# Mutating an antibody against a Pedobacter NlpE domain protein

The target is an NlpE C-terminal OB domain-containing protein from Pedobacter, or possibly one domain of it.

Target sequence: MNTYKKLFIAFFATIFLLYSCSDEKKVDEKSKPTIIKGLYSFGPEIKSFTDCIENKEYWVADSAKTLELAYNNLGFEKPYTPVYIEAECHFVKSDTSINADYDSTMVVTKLIKISKEIPEGPCSQ

Starting antibody Fv: VH: QVQLRESGPGLVKPSQTLSLTCTVSGDSVSNEYYVWNWIRQRPGRGLEWIGYILYNGSATYNPSLRSRIAISLETAKNQLSLRLSSVSAADTAIYYCARENLYIGDGFGGGHFDFWGQGTLVTVSS VL: DIQMTQSPSSLSASVGDRVTITCRASHNVDIYVNWYQQKPGKAPKLLIYAASTLQSGVPSRFSGSGSRTDFTLTISSLQPEDFAAYYCQQVIETPTTFGQGTRLEIK

Predicted starting complex, target first:
Amino acid sequence: MNTYKKLFIAFFATIFLLYSCSDEKKVDEKSKPTIIKGLYSFGPEIKSFTDCIENKEYWVADSAKTLELAYNNLGFEKPYTPVYIEAECHFVKSDTSINADYDSTMVVTKLIKISKEIPEGPCSQ
Amino acid sequence: QVQLRESGPGLVKPSQTLSLTCTVSGDSVSNEYYVWNWIRQRPGRGLEWIGYILYNGSATYNPSLRSRIAISLETAKNQLSLRLSSVSAADTAIYYCARENLYIGDGFGGGHFDFWGQGTLVTVSS
Amino acid sequence: DIQMTQSPSSLSASVGDRVTITCRASHNVDIYVNWYQQKPGKAPKLLIYAASTLQSGVPSRFSGSGSRTDFTLTISSLQPEDFAAYYCQQVIETPTTFGQGTRLEIK
């Protein structure tokens, strides 16, 4: 199982570089996977992530619904209550009408941690 | 083996509510690894996503139909349902339910519809 | 909504041919494109997900490639059972949307 996913990711990273060169002038290349920590907010209109160190906000693309399921399981009555997450992701340029207010979109590939409790640090300030 | 089967009236009159049931066997509608979807195929129009429901009953709808849709789970019967209100001839279509798989092992796959029901034709006509 | 545009709308081909179907997204969809086959009177069948991952049980003559906005489904050596309609789907953003379809017919 894991071997196919790792081979799959390596193959796509190569293709992404080729297509990025042919289609556009640049800033929207798929970046390499990274682990990021910050605040996730979810509701009917907005799905956002805040990097509390950089104080920068991203639209969230969550095609496997990993964050949506985890957020719903926390059981908030009202949307948009921020929760702490740690996730593996990469970033692309925001270029749709739905995410137009955000310069970049966080594409989530794996949820590592979600918590109502915000740990001591940049997000708790 | 996972199987899905749509059922419901094949003929519905304009302005009424279309009600369909999808019966799942070989899996549970409460399985946390799957999302349950409704899709339709109108004549000459290709495939249109209607909405999905999570194992916990939380539903999300296509904005173009959202005011007219209700999707629910009936976990005791291992079923999901679709209600579409105020129908017109434009709602004539084959309606499918589908299972959406969220995983390919380590989480890199994204959602995909790996099992579909056979579809049921609903005709809206007076 | 993200529009998915398939090319060609239809094509005729012979058994043994190499067939290529393309799908273009109106916006960056990363790798989150799936491909389905639909035979007349049947439900769609998943072929490929995440742009290039072959679904279990699908013959290896099917392959997919692409990222961002341009995606390709390839059948390396067409078989009689491959005459069908083919659809791409983006799953990065709600509502998920499908291409208009490509009808593959016997020549």

The target site spans a loop at S63 to K65, a helix bearing E68, L69, N72 and N73, strand residues including A61, H90 and V107, and a loop around D95 to I98. Numbering is sequential along each chain, and antibody residues are marked heavy-chain or light-chain. All structures and binding outcomes here are computed, not measured.

Each mutant is made from the parent, the best design so far.

## 1. Heavy-chain V35I/L54H

Problem: Heavy-chain V35 rests against target K65, and heavy-chain L54 against target L69. Does V35I/L54H hurt binding?

Solution: Yes, predicted binding suffers, and the parent stays. The mutant cannot be placed reliably, so contacts offer no explanation, and neither mutation can be blamed alone.

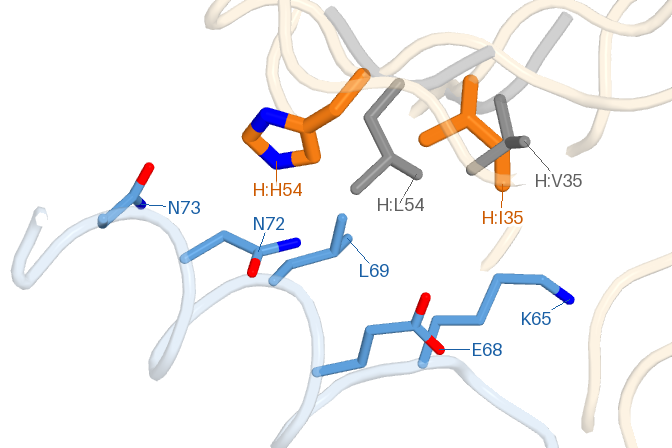
Heavy-chain V35I/L54H near target K65, E68 and L69, with old side chains gray, new ones orange and target residues blue. Throughout, dashed lines are the polar contacts of just the one model drawn; the description keeps to bonds found in a majority of the models.

## 2. Light-chain I92D

Problem: Light-chain I92, in CDR-L3, lies against target A61. Would I92D compromise the antibody's hold?

Solution: Yes, the predicted hold is far weaker. No dependable pose emerges, but burying a charge against alanine's methyl group is probably costly.

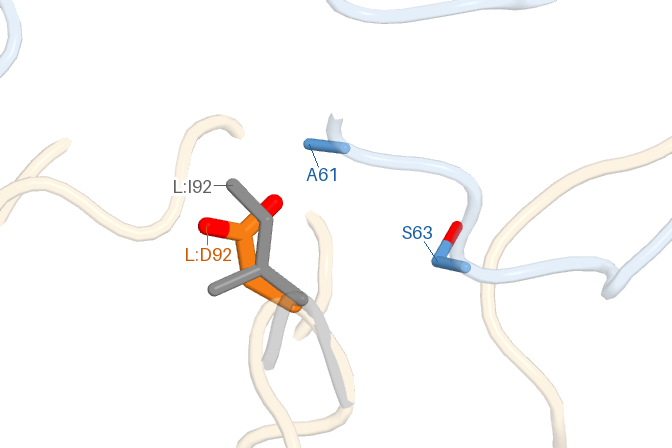
Light-chain I92D, overlaid on the parent's pose, beside target A61 and S63.

## 3. Heavy-chain L102V

Problem: Heavy-chain L102, in CDR-H3, touches target A64 and K65. Does L102V strengthen binding?

Solution: Yes, predicted binding strengthens, and this becomes the parent. Valine keeps the contact with target A64, while the pose shifts and light-chain N28 loses its backbone hydrogen bond to target D95. The shorter side chain may let the antibody settle better, though the contacts alone do not explain the gain.

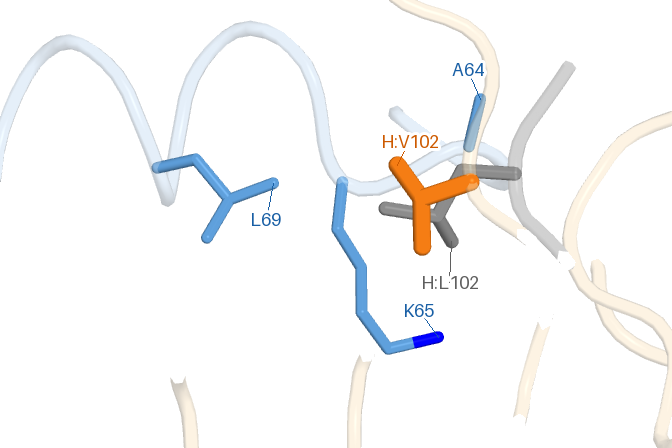
Heavy-chain L102V with target A64, K65 and L69.

## 4. Heavy-chain G111S

Problem: Heavy-chain G111, in CDR-H3, shares a backbone-to-backbone hydrogen bond with target S63. Does G111S hurt binding?

Solution: No, it is computed to be essentially neutral, and the parent stays. Serine bonds to the target S63 backbone in a shifted pose, and light-chain I2 meets target T96. One hydrogen bond seems to replace another.

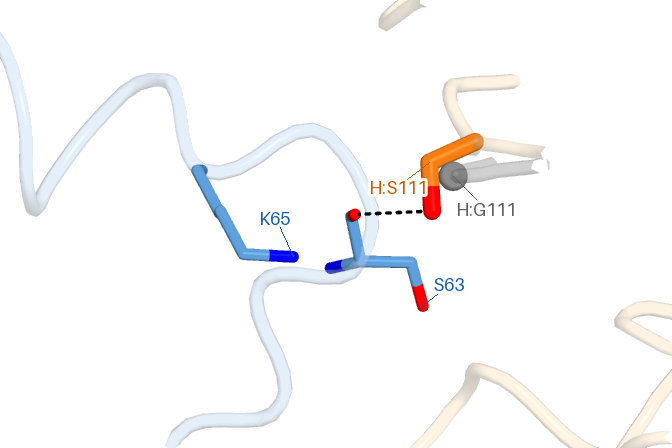
Heavy-chain G111S near target S63 and K65, with the parent overlaid on the mutant's pose.

## 5. Light-chain V91T

Problem: Light-chain V91, in CDR-L3, only grazes target S63. Would V91T compromise the hold?

Solution: Unlikely; the hold is predicted to tighten, and V91T is kept. Threonine hydrogen-bonds to target S63 through both backbone and side chain, and light-chain N28 regains its bond to target D95. Adding a hydroxyl while retaining valine's shape plausibly suits this polar spot.

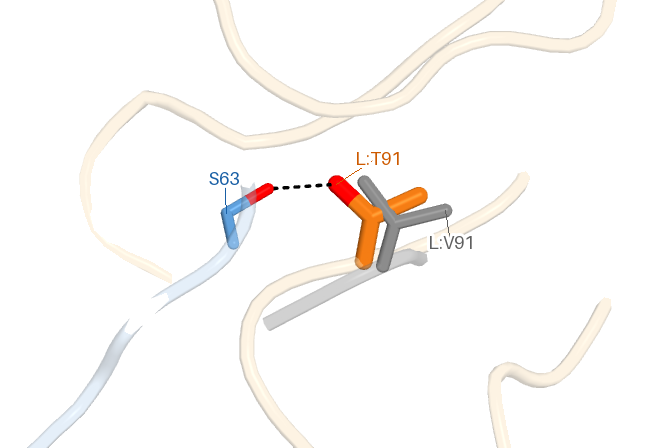
Light-chain V91T beside target S63.

## 6. Heavy-chain G110S/light-chain N28T

Problem: Heavy-chain G110 skims target S63 and A64, while the light-chain N28 backbone bonds to target D95. Does G110S/N28T strengthen binding?

Solution: No, predicted binding stays roughly where it was, and neither is kept. The serine remains peripheral, and the threonine swaps the hydrogen bond for packing against target V92, perhaps an even trade.

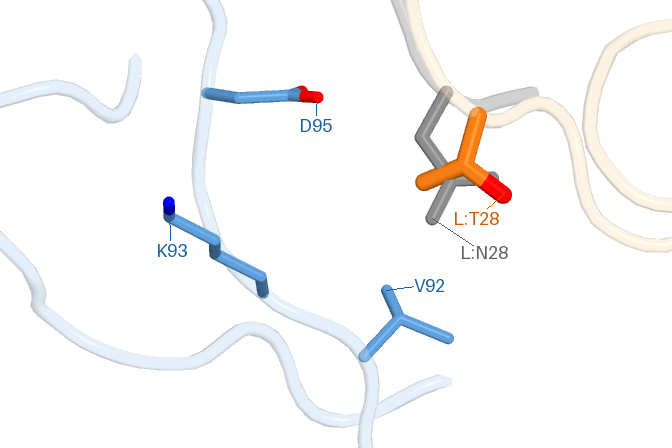
Light-chain N28T with target V92, K93 and D95.

## 7. Light-chain D30S

Problem: Light-chain D30, in CDR-L1, hydrogen-bonds to target H90. Does D30S hurt binding?

Solution: Yes, predicted binding suffers badly. The mutant's placement is uncertain, but serine, shorter and uncharged, probably cannot replace a carboxylate as the histidine's partner.

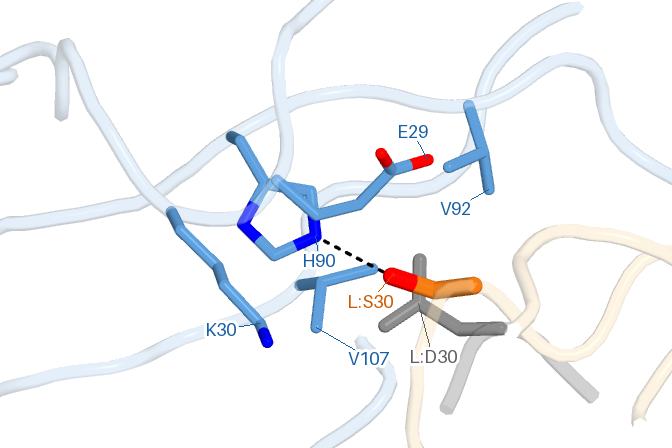
Light-chain D30S near target K30, H90 and V92.

## 8. Heavy-chain Y52Q

Problem: Heavy-chain Y52, in CDR-H2, lies against target K65 and E68 and hydrogen-bonds to the latter. Would Y52Q compromise the hold?

Solution: Yes, a large loss is predicted, with no trustworthy pose. Glutamine can form hydrogen bonds, but presumably cannot match the ring's reach and broad packing surface.

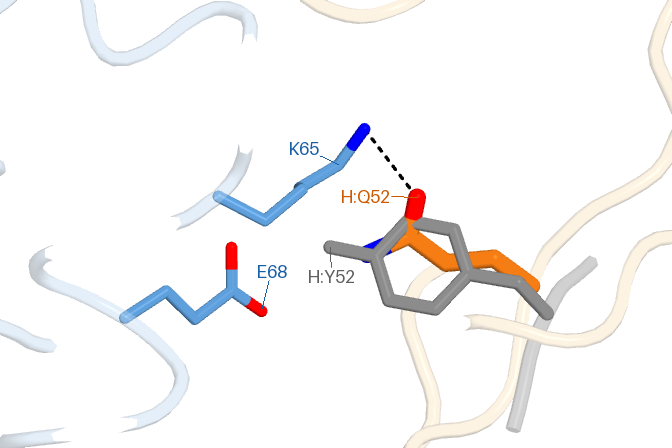
Heavy-chain Y52Q beside target K65 and E68.

## 9. Heavy-chain L54D

Problem: Heavy-chain L54, in CDR-H2, now nestles among target E68, L69 and N72. Does L54D strengthen binding?

Solution: No, predicted binding gets far weaker. No reliable pose shows why, but aspartate likely sacrifices nonpolar packing and brings a repelling charge toward target E68.

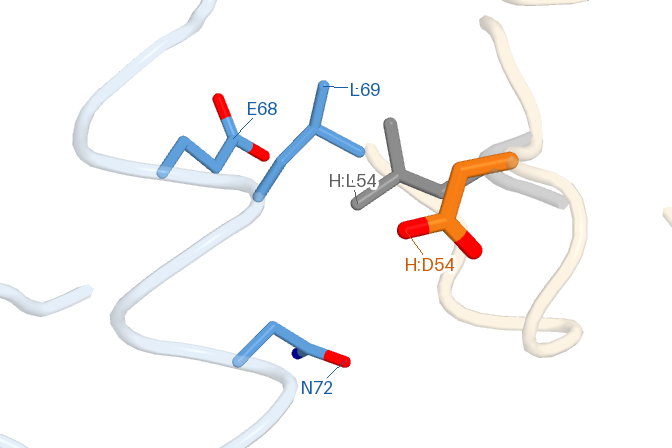
Heavy-chain L54D, overlaid on the parent's pose, with target E68, L69 and N72.

## 10. Heavy-chain S58D/light-chain T91N

Problem: Heavy-chain S58 hydrogen-bonds to target N72, and light-chain T91 to target S63. Does S58D/T91N hurt binding?

Solution: Yes, modelled binding suffers. The aspartate hardly reaches target N72, and the asparagine retains only the backbone bond to target S63. Either lost hydrogen bond could contribute.

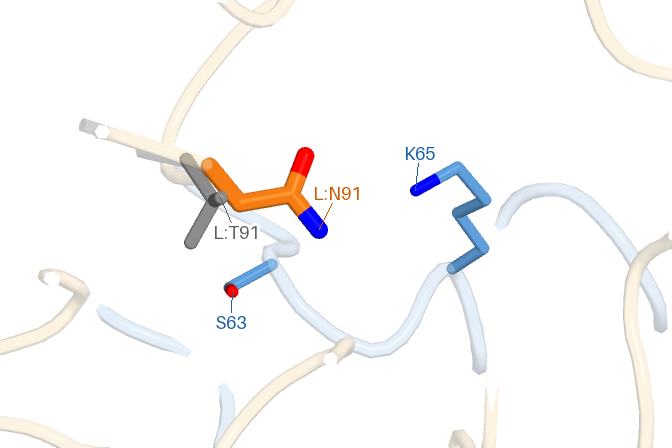
Light-chain T91N near target S63 and K65.

## 11. Light-chain I92F

Problem: Light-chain I92 still contacts target A61. Would I92F compromise the hold?

Solution: Unlikely; the predicted hold tightens, and I92F joins the parent. The ring covers both target A61 and V107. Together with the aspartate result, this suggests a patch that rewards nonpolar coverage.

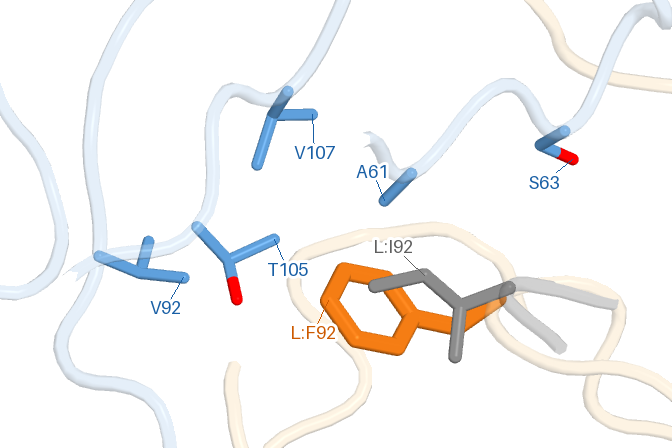
Light-chain I92F among target A61, S63 and V107.

## 12. Heavy-chain N56S/G111S

Problem: Heavy-chain N56 hydrogen-bonds to target N72, and the heavy-chain G111 backbone to target S63. Does N56S/G111S strengthen binding?

Solution: Yes, predicted binding strengthens, and both carry forward. Heavy-chain S56 still bonds to target N72, and heavy-chain S111 engages the target S63 backbone through both its backbone and hydroxyl. However, heavy-chain I104 leaves target A64, and light-chain T91 loses its side-chain bond to target S63. G111S alone is neutral on an earlier parent, so the credit cannot be assigned.

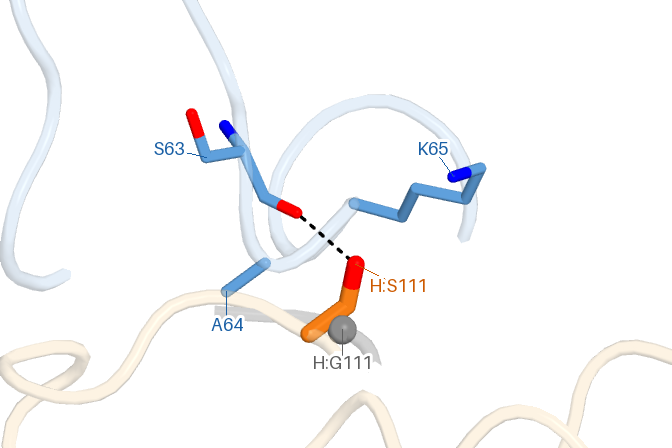
Heavy-chain G111S with target S63, A64 and K65.

## 13. Heavy-chain F108E

Problem: Heavy-chain F108, in CDR-H3, just brushes target K30 and T109. Does F108E hurt binding?

Solution: No, the prediction is essentially neutral, and the parent stays. Glutamate makes a backbone-to-backbone hydrogen bond with target T109, and the side chain itself seems to matter little.

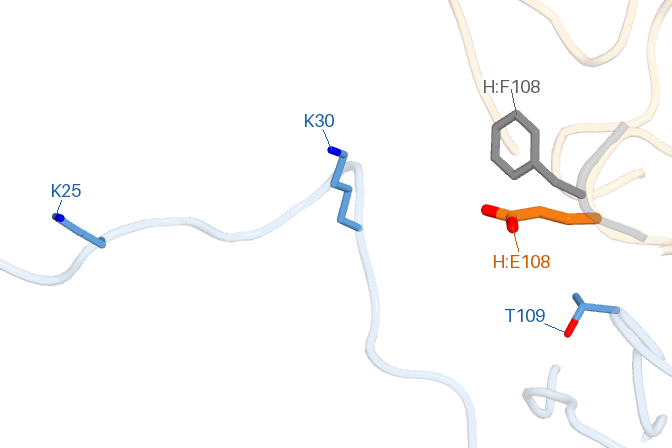
Heavy-chain F108E near target K25, K30 and T109.

## 14. Heavy-chain L54E

Problem: Heavy-chain L54 sits against target E68, L69 and N72. Would L54E compromise the hold?

Solution: Yes, the predicted hold weakens greatly. Glutamate touches target L69 and bonds to target N72, but lies close to the like charge of target E68. Other contacts rearrange, with heavy-chain S56 losing its hydrogen bond. As with aspartate, repulsion is a likely cause.

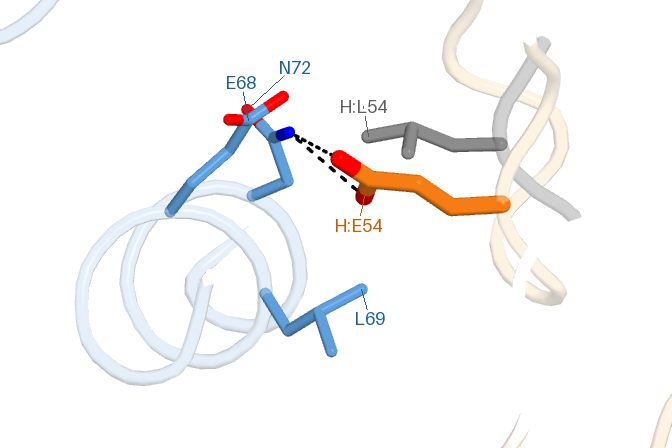
Heavy-chain L54E with target E68, L69 and N72.

## 15. Light-chain H27K

Problem: Light-chain H27, in CDR-L1, leans on target D95 and T96. Does H27K strengthen binding?

Solution: No, predicted binding gets weaker. Lysine keeps both contacts and adds a bond to the target D95 backbone, but the pose shifts and heavy-chain V102 loses the contact it has by now with target L69. That disturbance may outweigh the local gain.

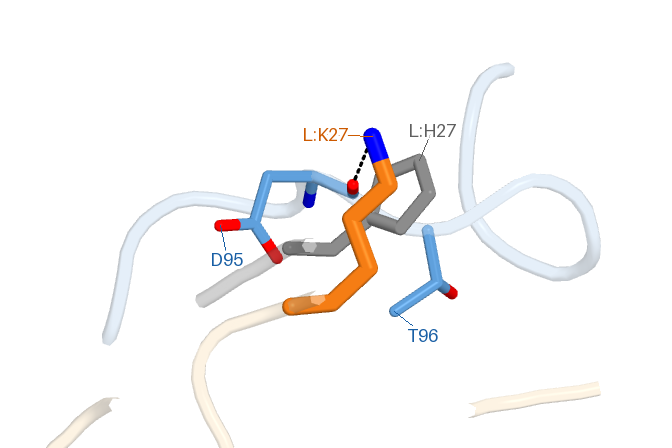
Light-chain H27K beside target D95 and T96.

## 16. Light-chain E93D

Problem: Light-chain E93, in CDR-L3, hydrogen-bonds to target T96 and lies along target T96 and I98. Does E93D hurt binding?

Solution: Yes, computed binding suffers. Aspartate loses those contacts and merely grazes target W59, while heavy-chain V102 leaves target L69. The charge is unchanged, so reach probably matters.

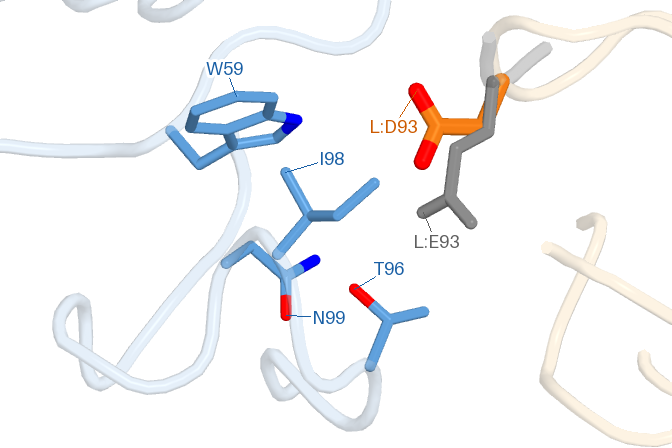
Light-chain E93D near target W59, T96 and I98.

## 17. Light-chain T91L

Problem: Light-chain T91 now bonds to target S63 only through its backbone. Would T91L compromise the hold?

Solution: Unlikely; the predicted hold stays about the same, and threonine remains. Leucine preserves the backbone bond, and the hydroxyl, no longer bonded to the target in this parent, appears dispensable.

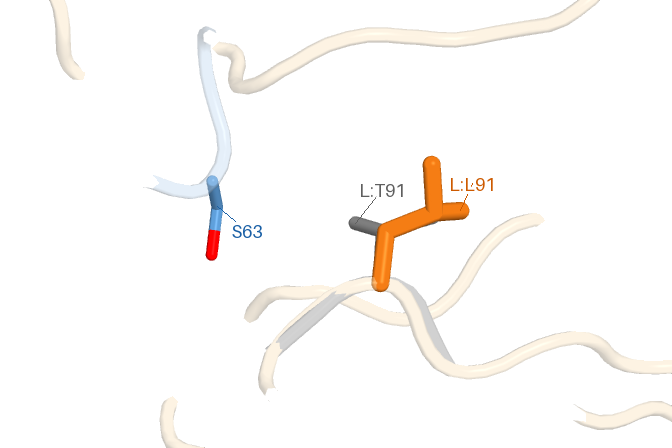
Light-chain T91L beside target S63.

## The resulting design

The best design is mutant 12, carrying heavy-chain N56S/L102V/G111S and light-chain V91T/I92F. It is predicted to bind far better than the start, with a confidently modelled interface.

Final sequence: VH: QVQLRESGPGLVKPSQTLSLTCTVSGDSVSNEYYVWNWIRQRPGRGLEWIGYILYSGSATYNPSLRSRIAISLETAKNQLSLRLSSVSAADTAIYYCARENVYIGDGFGGSHFDFWGQGTLVTVSS VL: DIQMTQSPSSLSASVGDRVTITCRASHNVDIYVNWYQQKPGKAPKLLIYAASTLQSGVPSRFSGSGSRTDFTLTISSLQPEDFAAYYCQQTFETPTTFGQGTRLEIK

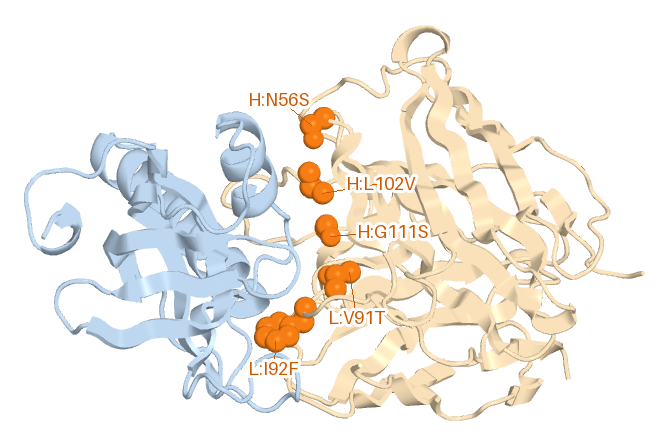
The final complex, with the target pale blue, the antibody pale orange and side chains that differ from the start as orange spheres.

## What does this target want?

Along the target's K65 to N73 stretch, the predictions favor an aromatic hydrogen-bond donor at heavy-chain 52 and a nonpolar residue at heavy-chain 54. Heavy-chain Y55 also contacts the helix, and heavy-chain E100 forms a salt bridge with target K65, though neither is tested.

Around target S63 and A64, they favor compact valine at heavy-chain 102 and backbone hydrogen bonds from heavy-chain 111 and light-chain 91, where a hydroxyl's value seems to depend on context. Elsewhere they favor a large hydrophobe at light-chain 92 over target A61 and V107, aspartate at light-chain 30 facing target H90, histidine over lysine at light-chain 27, and glutamate's length at light-chain 93.

The predictions argue most strongly against acids at heavy-chain 54 or light-chain 92, and against giving up the heavy-chain Y52 ring or the light-chain D30 carboxylate.